Biochemist: The target is a bacterial DUF4160 domain-containing protein: MPTVLREKGFRFYFYSHEPNEPPHVHVDKGGASAKFWLQTGGVASATGFSAHDLTALHRLVRERRMKLLEAWHDFFGT

The starting antibody Fv, numbered sequentially along each chain, is: VH: EVQLVQSGAEVKKPGASVKVSCKASGYTLADYFMHWVRQAPGQGLEWIGGIIPKIGFTYYRRKFQGRVTMTADTSTSTVYMELSSLRSEDTAVYYCARDMSSPDTDEAGILYWGQGTLVTVSS VL: DVQVTQSPSSLSASVGDRVTITCRSSQSLLLDDGKNGLSWYLHKPGKAPQLLIYDASNLESGVPDRFSGSGSGTDFTLTISSLQPEDFATYYCLQTRALPYTFGQGTKVEIK

In silico complex, binder last:
Amino acid sequence: MPTVLREKGFRFYFYSHEPNEPPHVHVDKGGASAKFWLQTGGVASATGFSAHDLTALHRLVRERRMKLLEAWHDFFGT
Amino acid sequence: EVQLVQSGAEVKKPGASVKVSCKASGYTLADYFMHWVRQAPGQGLEWIGGIIPKIGFTYYRRKFQGRVTMTADTSTSTVYMELSSLRSEDTAVYYCARDMSSPDTDEAGILYWGQGTLVTVSS
Amino acid sequence: DVQVTQSPSSLSASVGDRVTITCRSSQSLLLDDGKNGLSWYLHKPGKAPQLLIYDASNLESGVPDRFSGSGSGTDFTLTISSLQPEDFATYYCLQTRALPYTFGQGTKVEIK
Repeated sequence: MPTVLREKGFRFYFYSHEPNEPPHVHVDKGGASAKFWLQTGGVASATGFSAHDLTALHRLVRERRMKLLEAWHDFFGT
Repeated sequence: EVQLVQSGAEVKKPGASVKVSCKASGYTLADYFMHWVRQAPGQGLEWIGGIIPKIGFTYYRRKFQGRVTMTADTSTSTVYMELSSLRSEDTAVYYCARDMSSPDTDEAGILYWGQGTLVTVSS
Repeated sequence: DVQVTQSPSSLSASVGDRVTITCRSSQSLLLDDGKNGLSWYLHKPGKAPQLLIYDASNLESGVPDRFSGSGSGTDFTLTISSLQPEDFATYYCLQTRALPYTFGQGTKVEIK
């Protein structure tokens, strides 16, 4: 599970076994975890985050979306 | 300053739906998580769920999943909560409330509250 | 889900008394930055809840300093150093560590 970004205490990573799903990123912080769709920036799932963390995380995902999407395509060869 | 003004009291029959509005002023609606909380007669405060208006992300307490829908219209600075399949135990005062924090702050709490909307479910 | 339990459910007190209310969480509310996701509210019939304390121990602006909060992790306390007539109300703790947010059951503070 390669880490592709660490920022504001969030760790962004890919699962190597998910190449056939739409582009997405996994995020964790302090036992909380989430999954975001990179084409829309939308949340697929979120567990253990506060409202504050999710608000901050959504802004960060949107700001870094193109970098994360490029990393997805590099990692999965697409 | 910051104000949350809710729609008026509602009387509904079991099985109906209710949609409560919450109009925000004195700040930019899109930037803050908006909570919905209720209190039934003789009961404590109960968190229902909330919405991040800018992106439409919603999170509902499990017991309300499938019956509640929260939406926001940032052009009118208004959030809505719709509760369907009403039962007598849904009789309560419903509050909208703004989270204390924005994306740029770490503080957590529910600071600004609407005046409450009484929803009465009776046959 | 994180559950929080208040104690006592009610208490009787006189003006001038020191009042202590506890809130116990099923999981640690400690955040990575050392803050705790716990806040305290005062609620009177016919009025919206009022925030008293956020991040376990921070007094909200405009709240009298007879109110204080303490604790970390799973055990938290609200203290009213000298109860005033306007303090007879129901008090709630709220965990804000993780969604869904959960309130305690409430503590009704009544005049003796």

Structural biologist: All structures and shifts in binding here come from computation, not measurement.

Biochemist: Does heavy K54A, in CDR-H2, reduce affinity for the target?

Structural biologist: No, predicted affinity rises sharply. With lysine, the antibody has no reliable placement on the target; with alanine it does, although heavy Ala54 only grazes target His58. The gain probably comes from removing a long, positive side chain near target Arg62. This variant becomes the current lead.

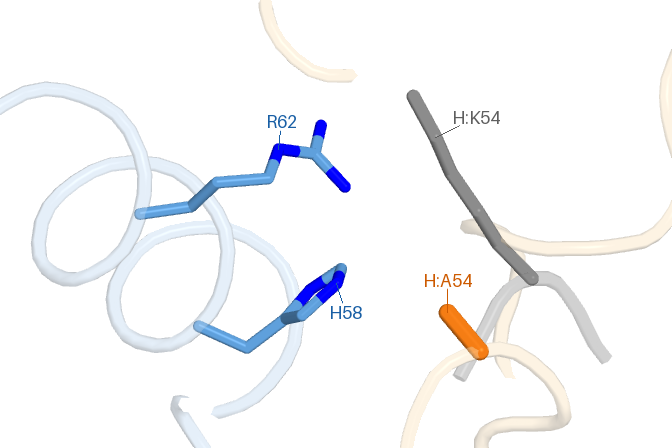
Heavy K54A, with the old side chain gray, the new one orange, and target His58 and Arg62 blue. These views use one predicted model apiece and draw its polar contacts as dashes; the discussion ignores those that don't recur across predictions.

Biochemist: Relative to the current lead, would light L99N be expected to raise or lower binding?

Structural biologist: Lower it, most likely by a lot. Light Leu99, in CDR-L3, rests against target Ser50 and shares a backbone hydrogen bond with target Phe49. Asparagine leaves the binding arrangement uncertain. It could make the same backbone bond, so leucine's shape or hydrophobicity presumably matters.

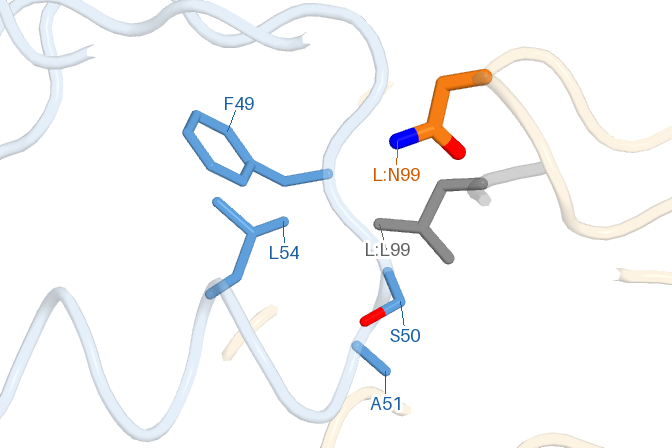
Light L99N beside target Phe49, Ser50, Ala51 and Leu54.

Biochemist: Would heavy F33M help or hurt the interaction?

Structural biologist: Hurt, and badly, in the prediction. Heavy Phe33, in CDR-H1, lies against target Ala51, whereas methionine yields no convincing complex. A flexible chain may be a poor substitute for a flat, rigid ring over that small helical residue.

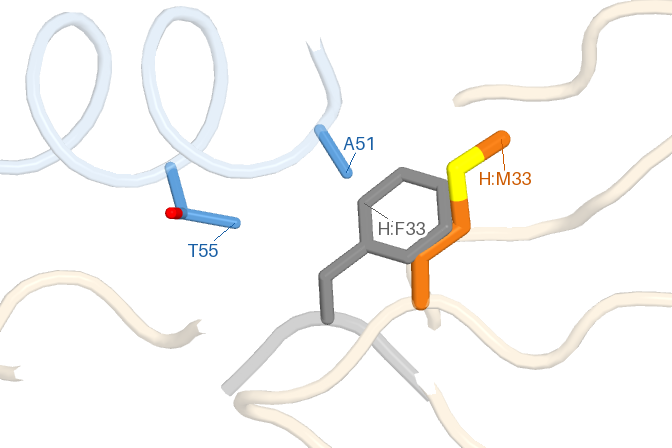
Heavy F33M near target Ala51 and Thr55.

Biochemist: True or false: light A98Q makes the antibody a weaker binder.

Structural biologist: True, it is predicted to be weaker. Both side chains touch target Gly48 from CDR-L3, but heavy Asp31 stops packing against target His58. The larger glutamine may nudge the antibody enough to loosen a distant contact.

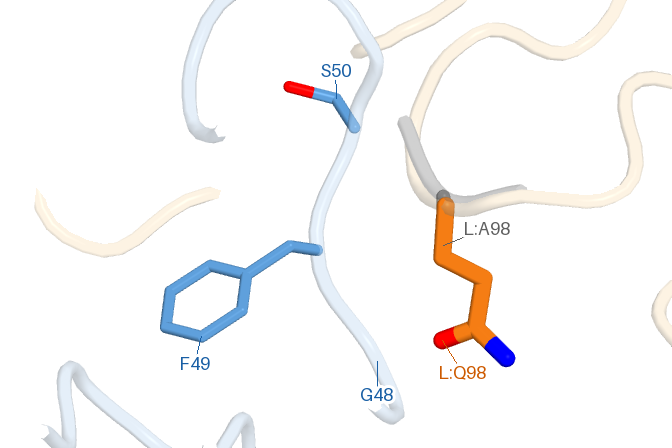
Light A98Q with target Gly48, Phe49 and Ser50.

Biochemist: Is heavy F33P favorable or unfavorable for binding?

Structural biologist: Strongly unfavorable, as modelled. Proline still meets target Ala51, and new contacts form elsewhere with target Val43, Lys29 and Ala51. However, heavy Asp31 loses its hydrogen bond and packing with target His58 and its salt bridge to target Arg62. Without the aromatic ring, CDR-H1 may sit differently.

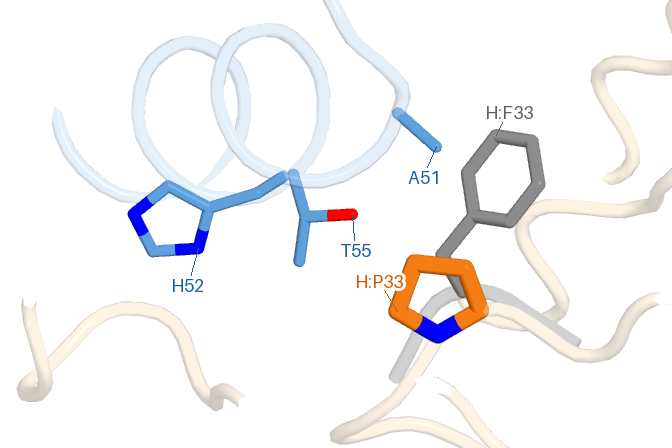
Heavy F33P near target Ala51, His52 and Thr55.

Biochemist: Does light L99F reduce affinity?

Structural biologist: Yes, computed affinity drops steeply. Where leucine engages target Phe49 and Ser50, phenylalanine gives no trustworthy placement. Since both a polar and an aromatic replacement fare poorly, I infer that this spot needs leucine's size and shape as well as a nonpolar surface.

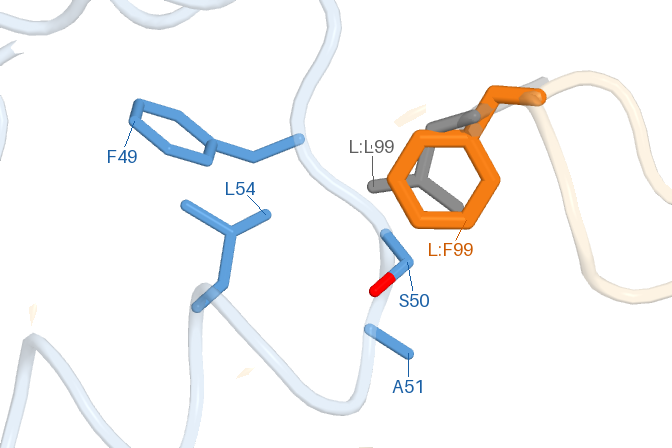
Light L99F beside target Phe49, Ser50, Ala51 and Leu54.

Biochemist: Would you expect light Y101F to raise or lower binding against the current lead?

Structural biologist: I would expect it to fall a long way. Light Tyr101, in CDR-L3, lies against target Ser50 and Ala51 and hydrogen-bonds to the Ala51 backbone. Phenylalanine lacks only the hydroxyl, yet the complex becomes ill-defined, suggesting that this bond is an anchor.

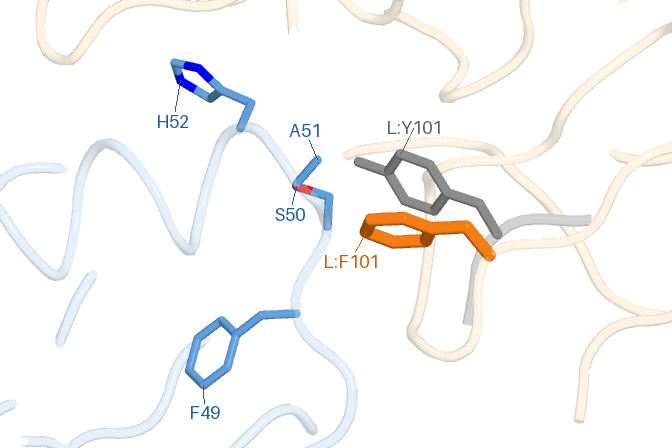
Light Y101F with target Phe49, Ser50, Ala51 and His52.

Biochemist: Would heavy S101R, in CDR-H3, help or hurt?

Structural biologist: It is predicted to hurt. Serine fits against target His52, while arginine finds no lasting partner. Light Leu99 picks up target Ala51, but heavy Asp31 lets go of target His58. Arginine may simply be too large for the serine's place.

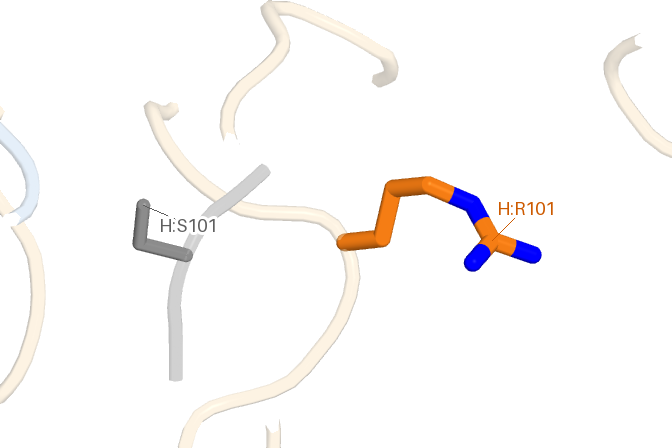
Heavy S101R, with the old binder superimposed on the new pose and no target residue close enough to draw.

Biochemist: True or false: light R97T weakens binding.

Structural biologist: True, modelled binding is much weaker. Light Arg97, in CDR-L3, only brushes target Gly30, Gly48, Phe49 and Ser50. Threonine gains a backbone-to-backbone hydrogen bond with Ser50, but heavy Asp31 loses its hold on target His58 and Arg62. The local gain seems to come with a costly shift across the interface.

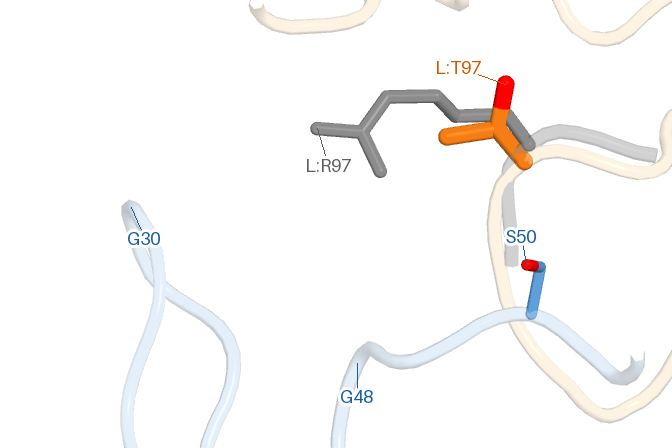
Light R97T near target Gly30, Gly48 and Ser50.

Biochemist: Tell me whether light L31D is favorable or unfavorable.

Structural biologist: Favorable, by prediction, and this variant becomes the current lead. Neither residue at this CDR-L1 position keeps contact with the target, so the effect looks indirect. Light Asp32 gains a hydrogen bond to the target Gly30 backbone, light Asp33 a salt bridge to target Lys29, and heavy Ala108 contact with target His52. Aspartate may settle the loop beside that positive lysine.

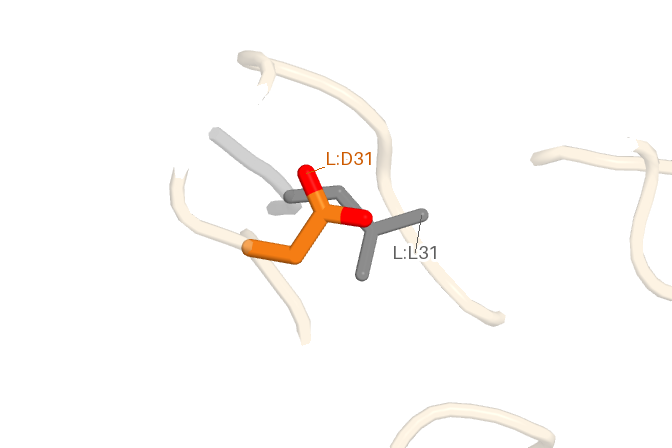
Light L31D, with no target residue near enough to show.

Biochemist: Do heavy D31L and light D33W together reduce affinity?

Structural biologist: Yes, predicted affinity falls greatly. Heavy Leu31 merely skims target Thr55, His58 and Arg62, giving up aspartate's hydrogen bond and salt bridge. Light Trp33 leans on target Lys8 and Lys29 but cannot pair with their charges. Other contacts come and go. Losing the salt bridges is a plausible cause, though neither mutation can be blamed alone.

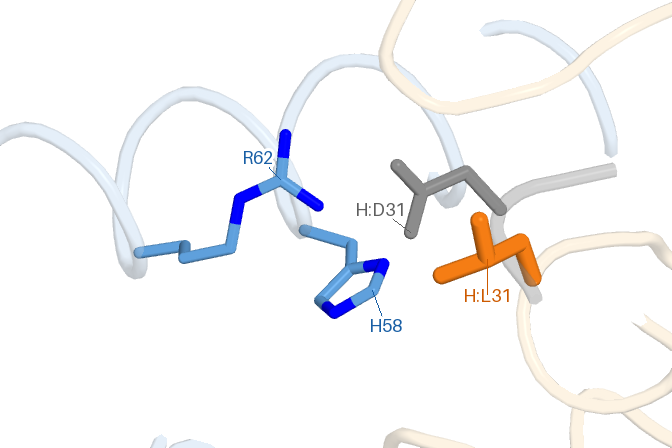
Heavy D31L beside target His58 and Arg62.

Biochemist: Compared with the current lead, should heavy F33V raise or lower binding?

Structural biologist: Lower it substantially, the prediction says. Valine keeps contact with target Ala51, and CDR-H3 gains hydrogen bonds to target His52, yet heavy Asp31 again disengages from target His58 and Arg62. Methionine, proline and valine are all nonpolar, so the ring's bulk and shape are probably what seat the heavy chain.

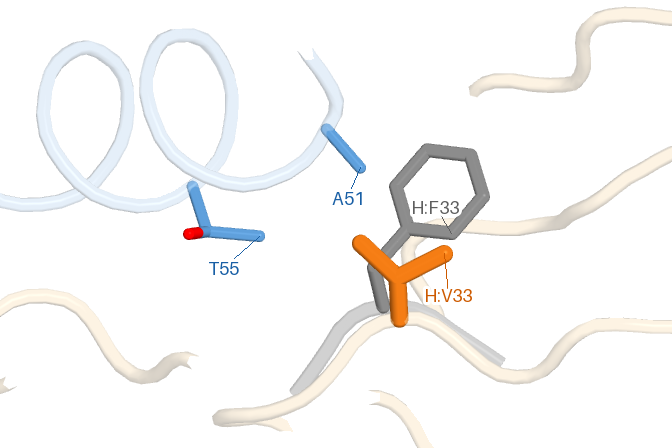
Heavy F33V near target Ala51 and Thr55.

Biochemist: Would heavy D106W help or hurt the interaction?

Structural biologist: Neither, really; computed binding is about the same. Aspartate at this CDR-H3 position hardly reaches target His52, whereas tryptophan spreads over target Lys8, Phe10, His52 and Ala56. The contacts don't explain why that brings no benefit, and the mutation is not kept.

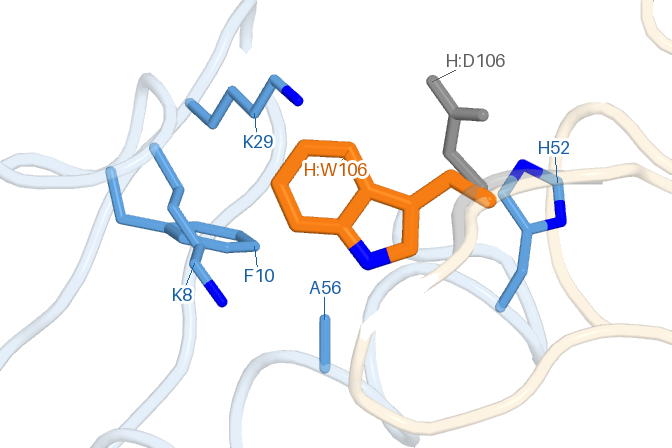
Heavy D106W with target Lys8, Phe10, Lys29, His52 and Ala56.

Biochemist: True or false: heavy A54K makes the current lead a weaker binder.

Structural biologist: True, restoring lysine weakens predicted binding. Alanine lightly touches target His58 and Arg62. Lysine presses against both, bringing its positive charge close to the arginine's, and heavy Asp31 loses its packing on His58. Repulsion likely outweighs the added contact.

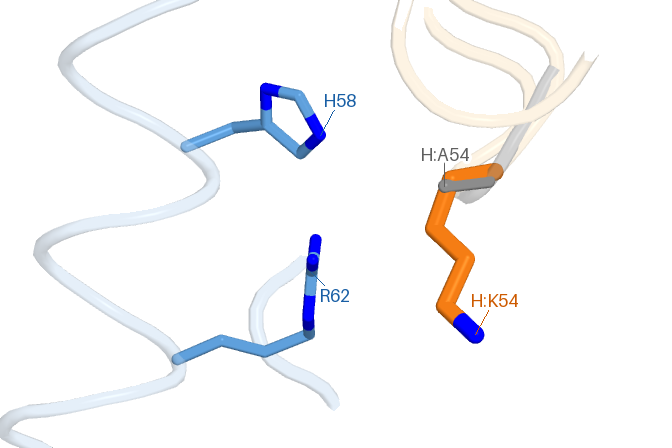
Heavy A54K beside target His58 and Arg62.

Biochemist: Would you call heavy S102Y favorable or unfavorable?

Structural biologist: Neither; it looks neutral in the model. This CDR-H3 position trades a glancing contact with target Thr55 for one with target Arg59. Gains elsewhere at target Arg59 and Ala51 may offset lost packing on target Thr55 and His52. The current lead keeps its serine.

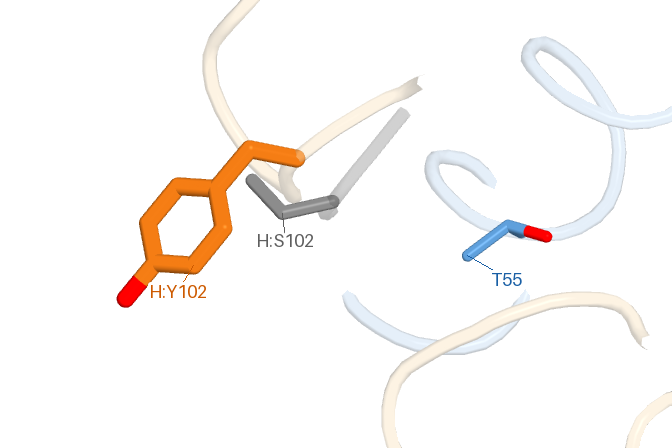
Heavy S102Y near target Thr55.

Biochemist: Does heavy D99L reduce affinity?

Structural biologist: Yes, a large decrease is predicted. Heavy Asp99, in CDR-H3, scarcely meets target Ala51 and His52. Leucine settles against His52, and light Leu99 gains contact with Ala51, but heavy Ser101 and Ala108 both come off His52. The aspartate may support the loop shape that presents them.

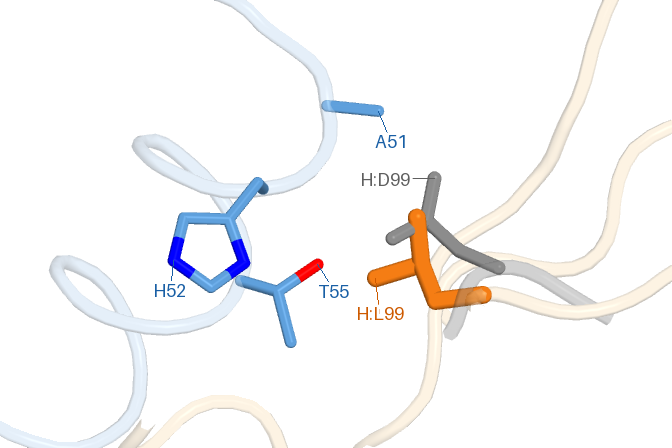
Heavy D99L with target Ala51, His52 and Thr55.

Biochemist: Is heavy D31Y expected to raise or lower binding?

Structural biologist: It is expected to lower it. Tyrosine lies against target Arg62 but gives up aspartate's salt bridge there, along with the hydrogen bond and packing at target His58. Elsewhere, contact appears at target Val43 and disappears at target Gly48. This patch seems to prefer a negative partner to an aromatic one.

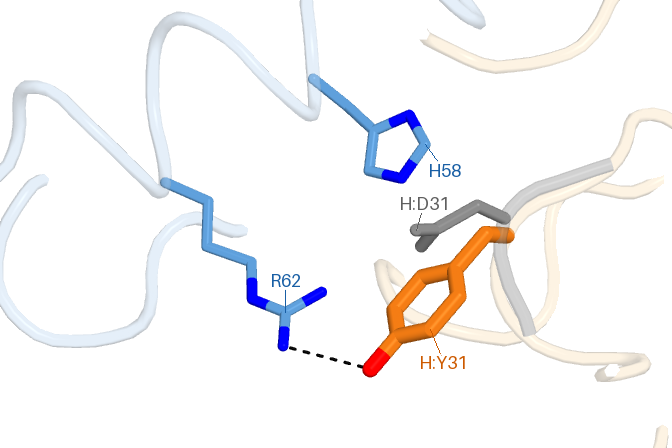
Heavy D31Y beside target His58 and Arg62.

Biochemist: Would heavy I52L with light D32S help or hurt?

Structural biologist: Help, according to the prediction, and both are kept. In CDR-H2, heavy Leu52 retains isoleucine's contact with target Leu54 but leaves target His58, which heavy Ala54 now sits against. Light Ser32 gives up the hydrogen bond to target Gly30 and just grazes target Lys29, while light Ala98 leaves target Gly48. Heavy Ile55 gains packing on target Phe36 and a backbone hydrogen bond with target Val43. A better-seated CDR-H2 could explain the gain, but the two mutations' contributions cannot be separated.

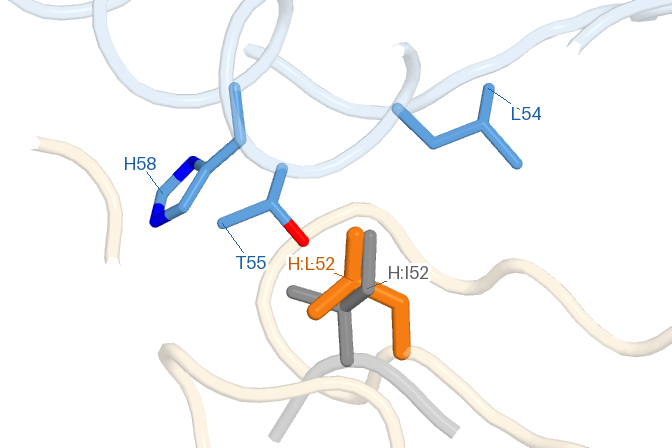
Heavy I52L near target Leu54, Thr55 and His58.

Biochemist: Which variant ranks highest overall?

Structural biologist: That one, which is predicted to bind far better than the start, with a confidently modelled interface. It carries heavy I52L and K54A with light L31D and D32S: VH: EVQLVQSGAEVKKPGASVKVSCKASGYTLADYFMHWVRQAPGQGLEWIGGILPAIGFTYYRRKFQGRVTMTADTSTSTVYMELSSLRSEDTAVYYCARDMSSPDTDEAGILYWGQGTLVTVSS VL: DVQVTQSPSSLSASVGDRVTITCRSSQSLLDSDGKNGLSWYLHKPGKAPQLLIYDASNLESGVPDRFSGSGSGTDFTLTISSLQPEDFATYYCLQTRALPYTFGQGTKVEIK

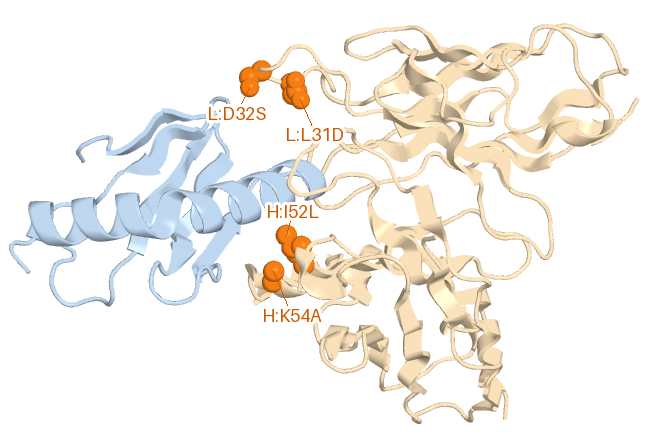
The whole final complex, with the target pale blue, the binder pale orange and side chains that differ from the start as orange spheres.

Biochemist: So what does this target want from a binder?

Structural biologist: The predictions favor a precise fit around target Phe49 to His52. Light Leu99 supplies a branched side chain and a backbone hydrogen bond, light Tyr101 a hydroxyl, and heavy Phe33 an aromatic ring, while small heavy Ser101 and Ala108 meet His52. Alongside, nonpolar heavy Leu52, Ile55 and Phe57 cover target Phe36, Val43 and Leu54, and heavy Pro103 rests on target Thr55 and Arg59.

They also favor acidic partners for the surrounding positive charges: heavy Asp31 for target Arg62 and nearby His58, heavy Asp104 for target Arg59, and light Asp33 for target Lys29, apparently supported by light Asp31. Heavy position 54 does better small and uncharged.

They argue against placing a positive charge beside target Arg62, and against replacing heavy Asp99 or light Arg97 just because they make little contact. Added bulk at heavy positions 102 and 106 brings no clear gain, and variants that loosen heavy Asp31's hydrogen bond or salt bridge rank lower even when they gain contacts elsewhere.